Scientist: The target is a ubiquitin-like protease family profile domain-containing protein from Neoptera, with this sequence: MVSKKLPIKLPRHALSNVELVEIVKKLKIPYFRGVFMRNQLPRKIRNYESGIINLDESSGNGTHWTGYVKHGKVIYYFDSIGNLSPPIEAKSYFKSDNRRNRILYNRQRYQKINTYNCGHLVLKFLYNWSHI
The starting design is a nanobody, numbered sequentially along its chain: QVQLQESGGGLEQAGDSLRLSCAASGLTSLFFADGWFRQAPGKEREFVAYIIYGFGETYYTNSVKGRFTISRDNAKNTVYLQMNSLKPEDTAVYYCARRNGIRPSTREEEYDYWGQGTQVTVSS
Where does it sit?

Colleague: On a mixed surface of the target: the N-terminal stretch M1 to K4, strand residues such as Y76, F78, R102 and L104, the loop from N106 to Y110, and the helix carrying K124, F125, N128 and W129. The binder's CDR1 runs along the N-terminal stretch, where T28, S29 and L30 make backbone-to-backbone H-bonds with V2, and F31 reaches F78, Y110 and the helix. In CDR2, F55 lies on Y76, F78, L104, Y105, N106 and F125, while E57 pairs with R102. In CDR3, I102, R103 and P104 meet W129. All of this is modelled: the structures and the binding outcomes we discuss are computed predictions, not laboratory measurements.

Scientist: Take the first variant, G54D in CDR2 with P104A in CDR3. How does it fare?

Colleague: It is inferior by the score, so the starting design remains the reference. G54 has only a backbone H-bond with the target's R107. D54 adds side-chain H-bonds to the backbone of R107 and Q108 and another to Y110. Meanwhile A104 loses P104's contact with W129, F31 loses K124 and Y53 loses Q108. Perhaps the lost packing outweighs the new polar contacts, but the pair doesn't show which mutation matters.

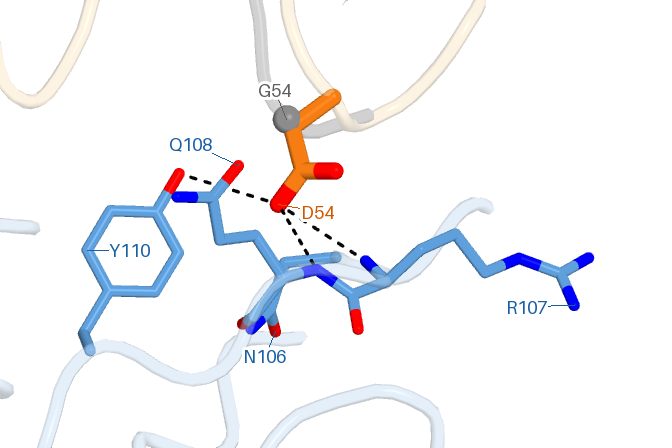
G54D in close-up, with the old side chain gray, the new one orange and target residues N106, R107, Q108 and Y110 blue. In every panel, a dashed line is a polar contact in that particular model; the description keeps to bonds found in a majority of the models.

Scientist: Next, T28Y in CDR1 and N100T in CDR3?

Colleague: This variant scores level with the reference, which stays. T28 gives up its backbone H-bond with V2, and Y28 makes only slight contact with M1. N100 has no lasting contact, and T100 merely grazes K4. L30 gains a backbone H-bond to the target's Y110, which may offset the loss at V2.

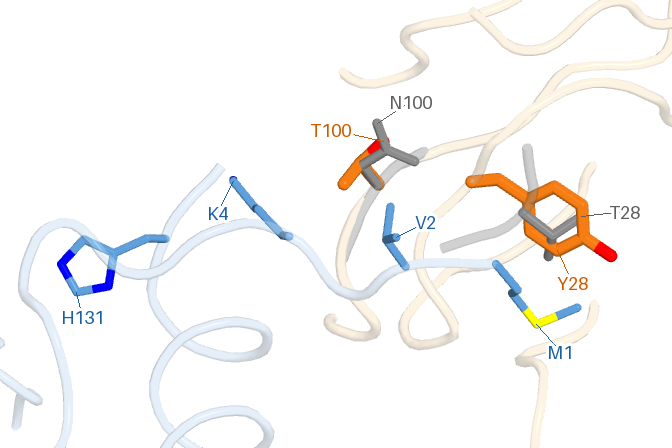
T28Y and N100T, shown with target residues M1, V2, K4 and H131.

Scientist: What about L27F in CDR1 with F55E in CDR2?

Colleague: It scores far below the reference and is dropped. F55 covers a largely hydrophobic and aromatic patch, from Y76 and F78 to F125, whereas L27 only brushes V2. The model finds no reliable placement for the variant, so there are no new contacts to read. A charged glutamate probably suits that patch badly, though L27F could contribute.

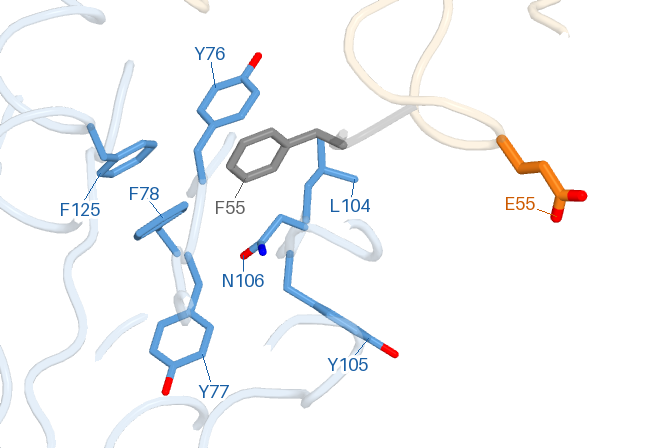
F55E, with the variant laid onto the earlier design's pose, near target residues Y76, Y77, F78, L104, Y105, N106 and F125.

Scientist: Then a single mutation, I52F in CDR2?

Colleague: It is computed to be strongly unfavorable, and the reference stands. I52 touches the target only lightly, at Y76, yet with F52 the predicted pose is no longer dependable. The larger ring may not fit the space isoleucine occupies. Here the mutation is alone, so the drop belongs to it.

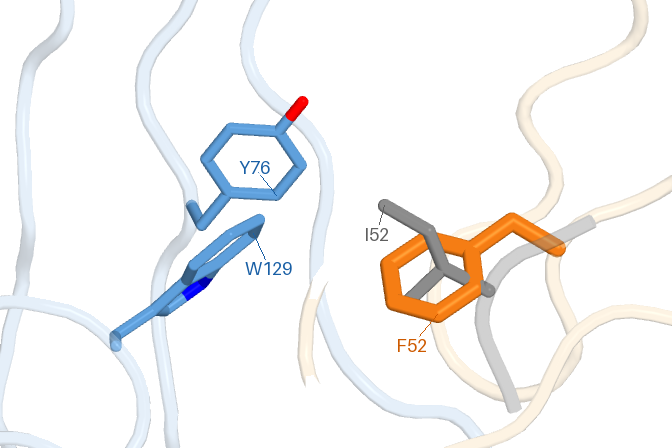
I52F, with target residues Y76 and W129.

Scientist: F31K in CDR1 together with G54W in CDR2?

Colleague: This one is predicted to bind much more weakly, so nothing carries over. F31 packs against F78, Y110, K124, F125 and N128 of the target, and G54 holds R107 through its backbone. Neither new residue has a trustworthy position. K31 would bring a positive charge close to K124, a plausible problem, but the bulky W54 is an equally open suspect.

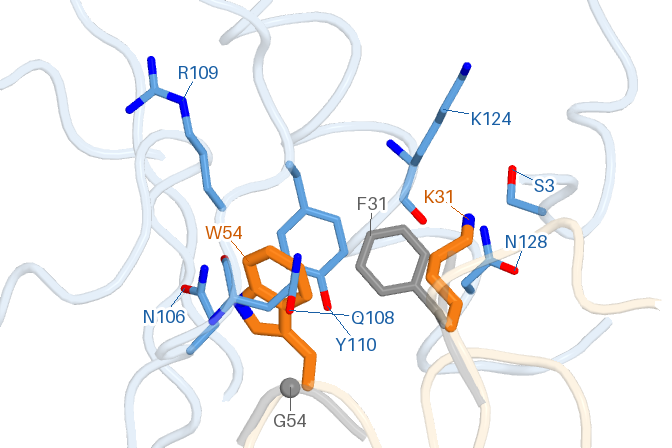
F31K and G54W, with the variant laid onto the earlier design's pose, near target residues S3, N106, Q108, R109, Y110, K124 and N128.

Scientist: And L27I in CDR1 with G54Y in CDR2?

Colleague: Far below the reference again, and not kept. L27 barely meets V2, and G54 has its backbone H-bond with R107; the variant's own contacts can't be read with confidence. A large side chain in place of glycine may crowd the tight contact with the 106–108 loop. Still, L27I is present too, so that remains an inference.

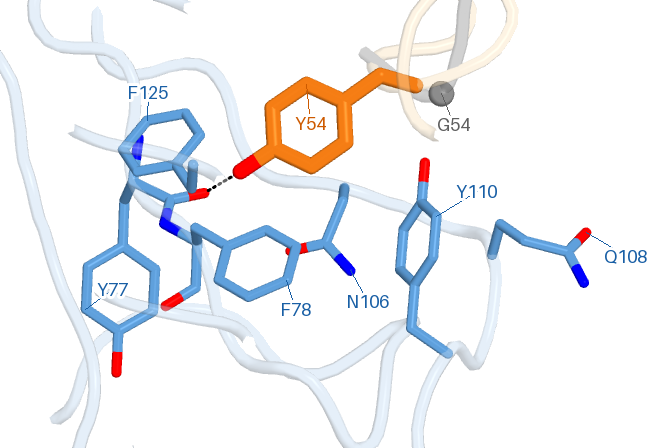
G54Y, with target residues Y77, F78, N106, Q108, Y110 and F125.

Scientist: T28N in CDR1 plus F55Y in CDR2?

Colleague: No real change by the score, so the reference stays. Y55 keeps its packing on Y76, L104, Y105 and N106, adds Y77 with an H-bond to that residue's backbone, and gives up F78 and F125. N28 loses the link to V2, and E57 loses Y76. Elsewhere, I52 now packs on Y76, while N100 and I102 gain H-bonds to M1 and N128. Keeping an aromatic ring at 55 probably helps the variant hold level.

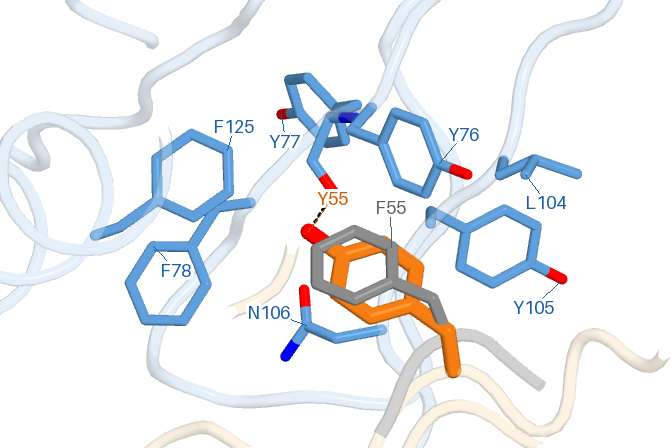
F55Y, with target residues Y76, Y77, F78, L104, Y105, N106 and F125.

Scientist: E57S in CDR2, by itself?

Colleague: It comes out about even, and the reference is unchanged. E57 has a salt bridge with the target's R102, an H-bond to Y76 and packing on Y76 and L104. S57 keeps only faint contact with Y76 and L104. Small gains elsewhere, I52 on Y76, F55 on Y77 and R103 on I132, may compensate for the lost charge pair.

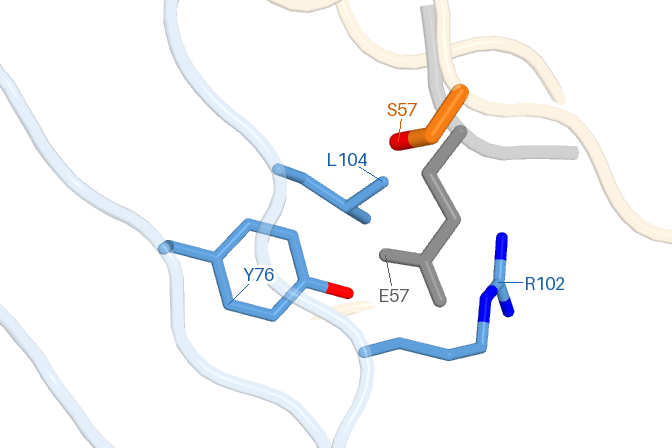
E57S, with target residues Y76, R102 and L104.

Scientist: S29D in CDR1 with E110Y in CDR3?

Colleague: This variant is superior by the score and becomes the reference. S29 trades its backbone H-bond with V2 for D29's packing on S3. E110 has no lasting contact, while the binder's new Y110 packs on I132. F55 also picks up Y77. The added tyrosine ring offers more surface to a hydrophobic neighbor, a likely benefit, but the two mutations aren't separated.

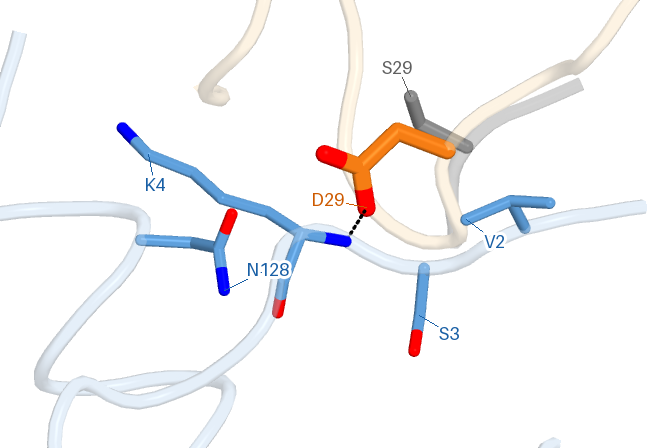
S29D, with target residues V2, S3, K4 and N128.

Scientist: On that reference, L27N and L30F, both in CDR1?

Colleague: The pair scores below it and is set aside. L30 packs on the target's Y110; F30 keeps that, adds L121 and K124, and gains a backbone H-bond to Y110. N27 loses the light touch on V2, and F55 loses Y77. The contacts don't clearly explain the decline, since F30 touches more of the target than L30 does.

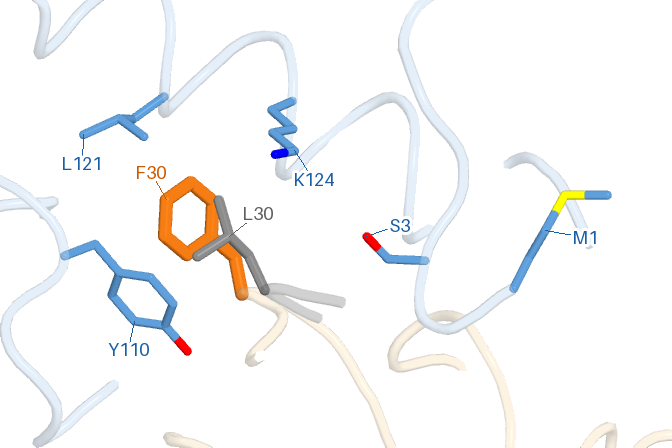
L30F, with target residues M1, S3, Y110, L121 and K124.

Scientist: I102Q in CDR3, alone?

Colleague: It is predicted to bind much more weakly, so I102 stays. The isoleucine packs on F125 and W129. Q102 has a backbone-to-backbone H-bond with N128, but its side chain makes no lasting contact. In this setting, the lost hydrophobic packing is probably not repaid, even though F55 now reaches W129.

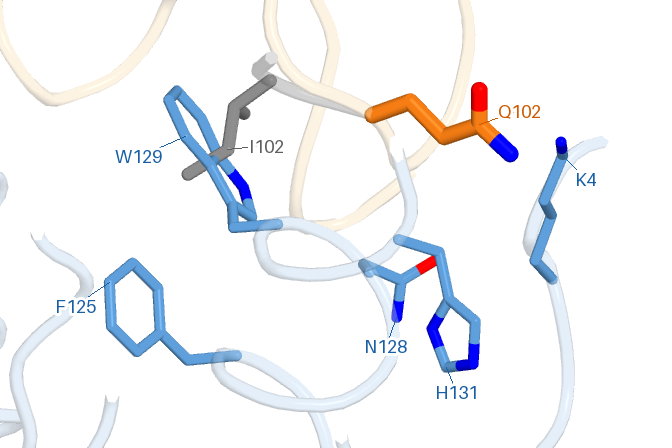
I102Q, with target residues K4, F125, N128, W129 and H131.

Scientist: G101S, right beside it in CDR3?

Colleague: It scores above the reference and replaces it. G101 grazes N128; S101 grazes both N128 and I132. Around it, L30 gains a backbone H-bond with V2, Y53 packs on M1, and N100 forms a backbone H-bond to N128. Some packing by F55, E57 and the binder's Y110 is lost. The small polar side chain seems to fit here, and the gain belongs to this single mutation.

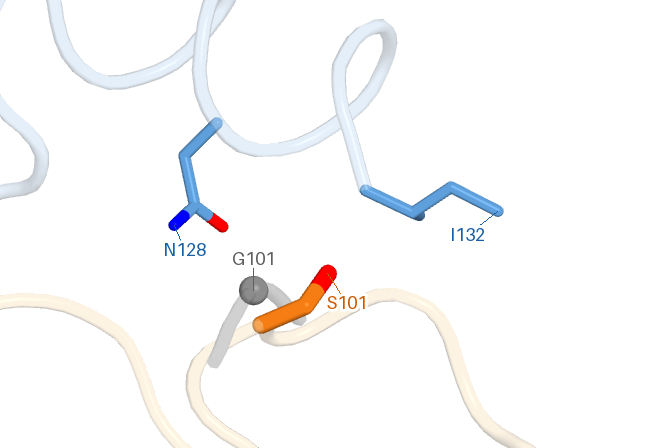
G101S, with target residues N128 and I132.

Scientist: Now four together: T28P and F31G in CDR1, I52L in CDR2 and S101K in CDR3?

Colleague: Computed to be highly unfavorable, and the reference remains. F31 spans F78, Y110, K124, F125 and N128; T28 holds V2 and packs on M1; I52 and S101 have lighter contacts. None of the replacements is placed reliably. Removing the aromatic side chain at 31 is a likely cost, but four simultaneous mutations can't be untangled.

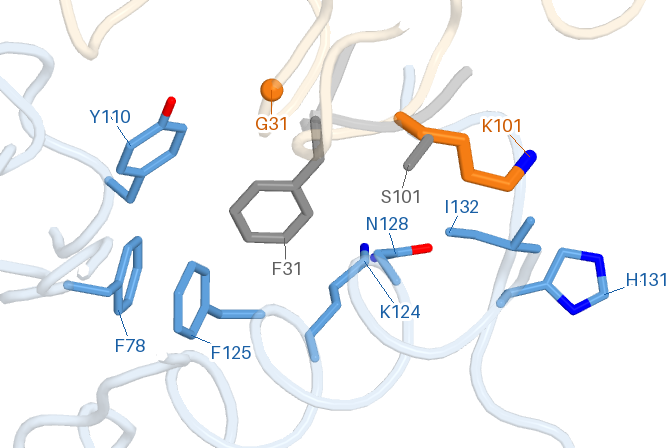
F31G and S101K, with target residues F78, Y110, K124, F125, N128, H131 and I132.

Scientist: Y53S in CDR2 and R99K in CDR3?

Colleague: The variant is predicted to bind more tightly and becomes the reference. That isn't obvious from position 53: Y53 packs on M1, Q108 and Y110 and H-bonds to Q108, whereas S53 only skims Q108 and Y110. K99, like R99, lightly touches I132. The improvement may come from elsewhere, as S101 now H-bonds to the backbone of N128, F55 regains Y77, and the binder's Y110 regains I132.

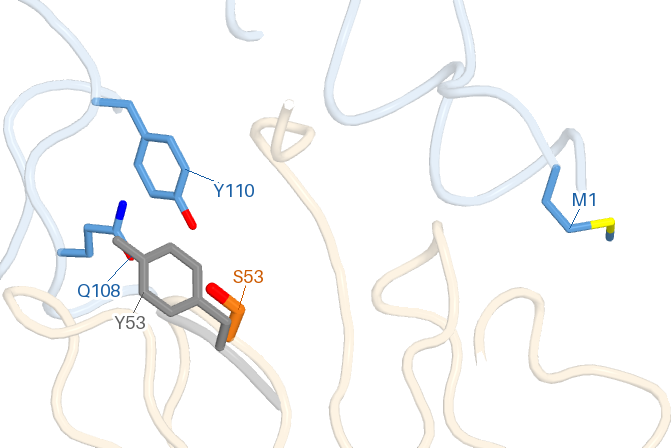
Y53S, with target residues M1, Q108 and Y110.

Scientist: N100D with I102Q, both in CDR3?

Colleague: Level with the reference, so it isn't adopted. N100 has backbone H-bonds to K4 and N128; D100 just brushes K4. I102 trades its contact with F125 for Q102's side-chain H-bonds to Y110, N128 and W129, while still packing on W129. Those polar contacts may pay for the lost hydrophobic one.

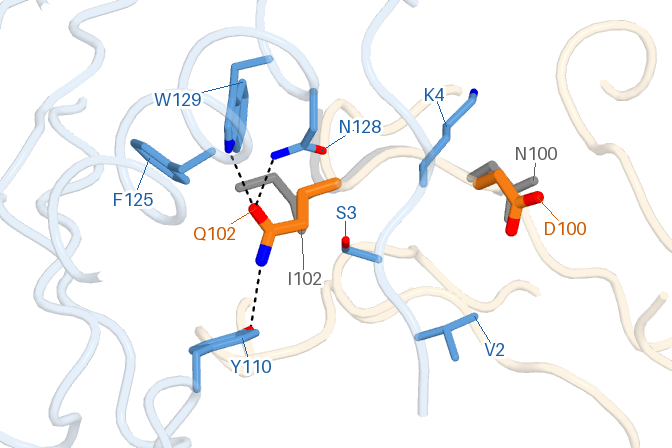
N100D and I102Q, with target residues V2, S3, K4, Y110, F125, N128 and W129.

Scientist: And N100D alone?

Colleague: Also much the same, and the reference holds. D100 forms a salt bridge with K4 and keeps the backbone H-bond to N128, but loses the one to K4. I102 no longer packs on F125. The opposite charges suit each other, yet the gain may be cancelled by that lost packing.

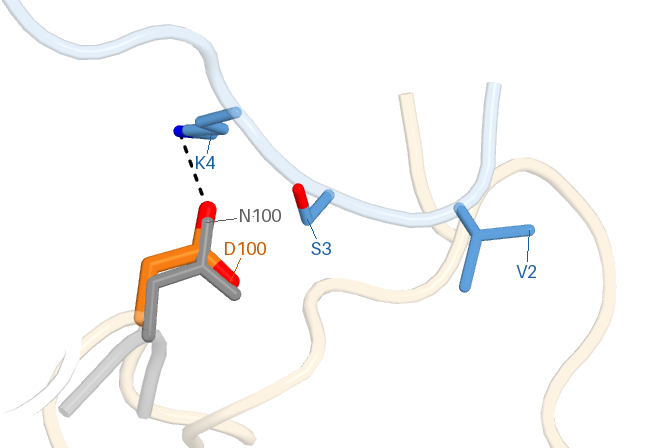
N100D, with target residues V2, S3 and K4.

Scientist: What if N100D and I102Q are joined by A33T in CDR1 and E108A in CDR3?

Colleague: That combination is superior by the score and is the new reference. D100 has its salt bridge with K4. Q102 H-bonds to N128 through both backbone and side chain, and packs on N128 and W129. I52 gains Y76, and R103 gains H71. N100D and I102Q without the other two only break even, so A33T and E108A seem to matter, but neither touches the target and the contacts don't say why.

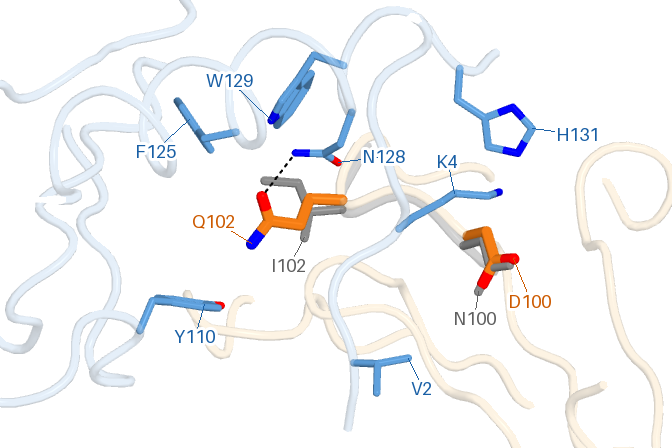
N100D and I102Q, with target residues V2, K4, Y110, F125, N128, W129 and H131.

Scientist: F32R in CDR1, on top of that?

Colleague: It scores far below, and F32 stays. Neither residue contacts the target directly. Nearby, though, D29 leaves K4 for a salt bridge with K124, and T28 loses its backbone H-bond with V2, while L30 gains Q108 and a backbone H-bond to Y110. Phenylalanine may help support CDR1 from within the binder, a role a charged arginine would fill poorly.

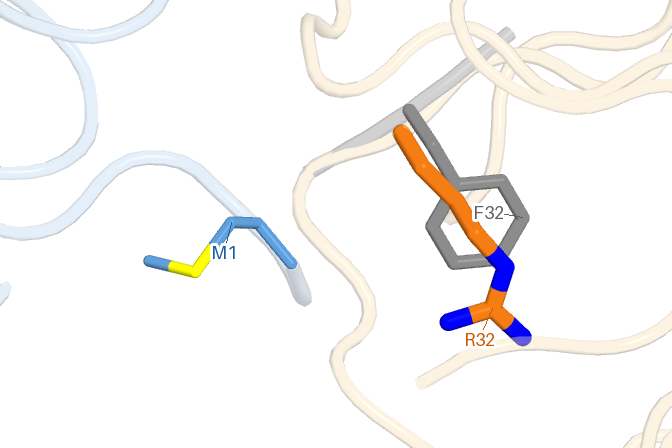
F32R, with target residue M1.

Scientist: So which design ends up on top?

Colleague: The reference carrying S29D, A33T, Y53S, R99K, N100D, G101S, I102Q, E108A and E110Y, which scores far above the starting design: QVQLQESGGGLEQAGDSLRLSCAASGLTDLFFTDGWFRQAPGKEREFVAYIISGFGETYYTNSVKGRFTISRDNAKNTVYLQMNSLKPEDTAVYYCARKDSQRPSTRAEYYDYWGQGTQVTVSS

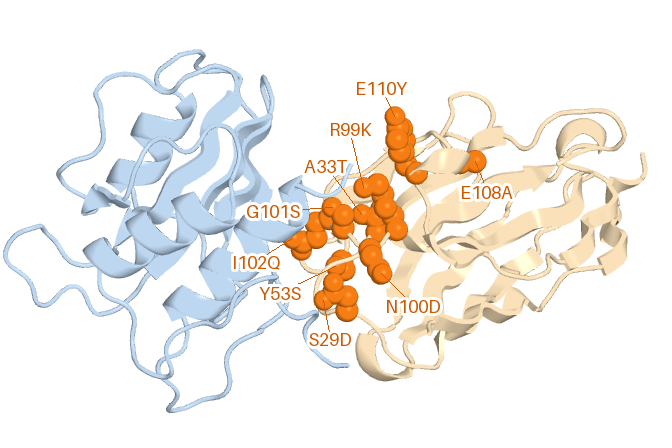
The whole final complex, with the target pale blue, the binder pale orange and the side chains that differ from the start as orange spheres.

Scientist: What does this target want from a binder, then?

Colleague: The predictions favor an aromatic residue at 55, over the patch of Y76, L104 and Y105: tyrosine holds level, while glutamate appears in a pair that falls far. F31 is best kept, since lysine and glycine there both occur in steep drops, though always with other mutations. I52 should stay; phenylalanine alone is costly. Glycine at 54 also looks safest, as every larger replacement sits in a losing pair.

Near K4, acidic residues at 29 and 100 suit the target's positive charge, although D100 alone brings no gain. Serine at 101 is favored beside N128, and tyrosine at 110 can cover I132. R103 and P104 pack on W129 and are sensible to retain.

Position 102 depends on its surroundings: glutamine is poor alone on an earlier reference, but works once its side chain engages N128. The salt bridge from E57 to R102 appears dispensable. Avoid arginine at 32, and remember that a residue without target contacts can still matter.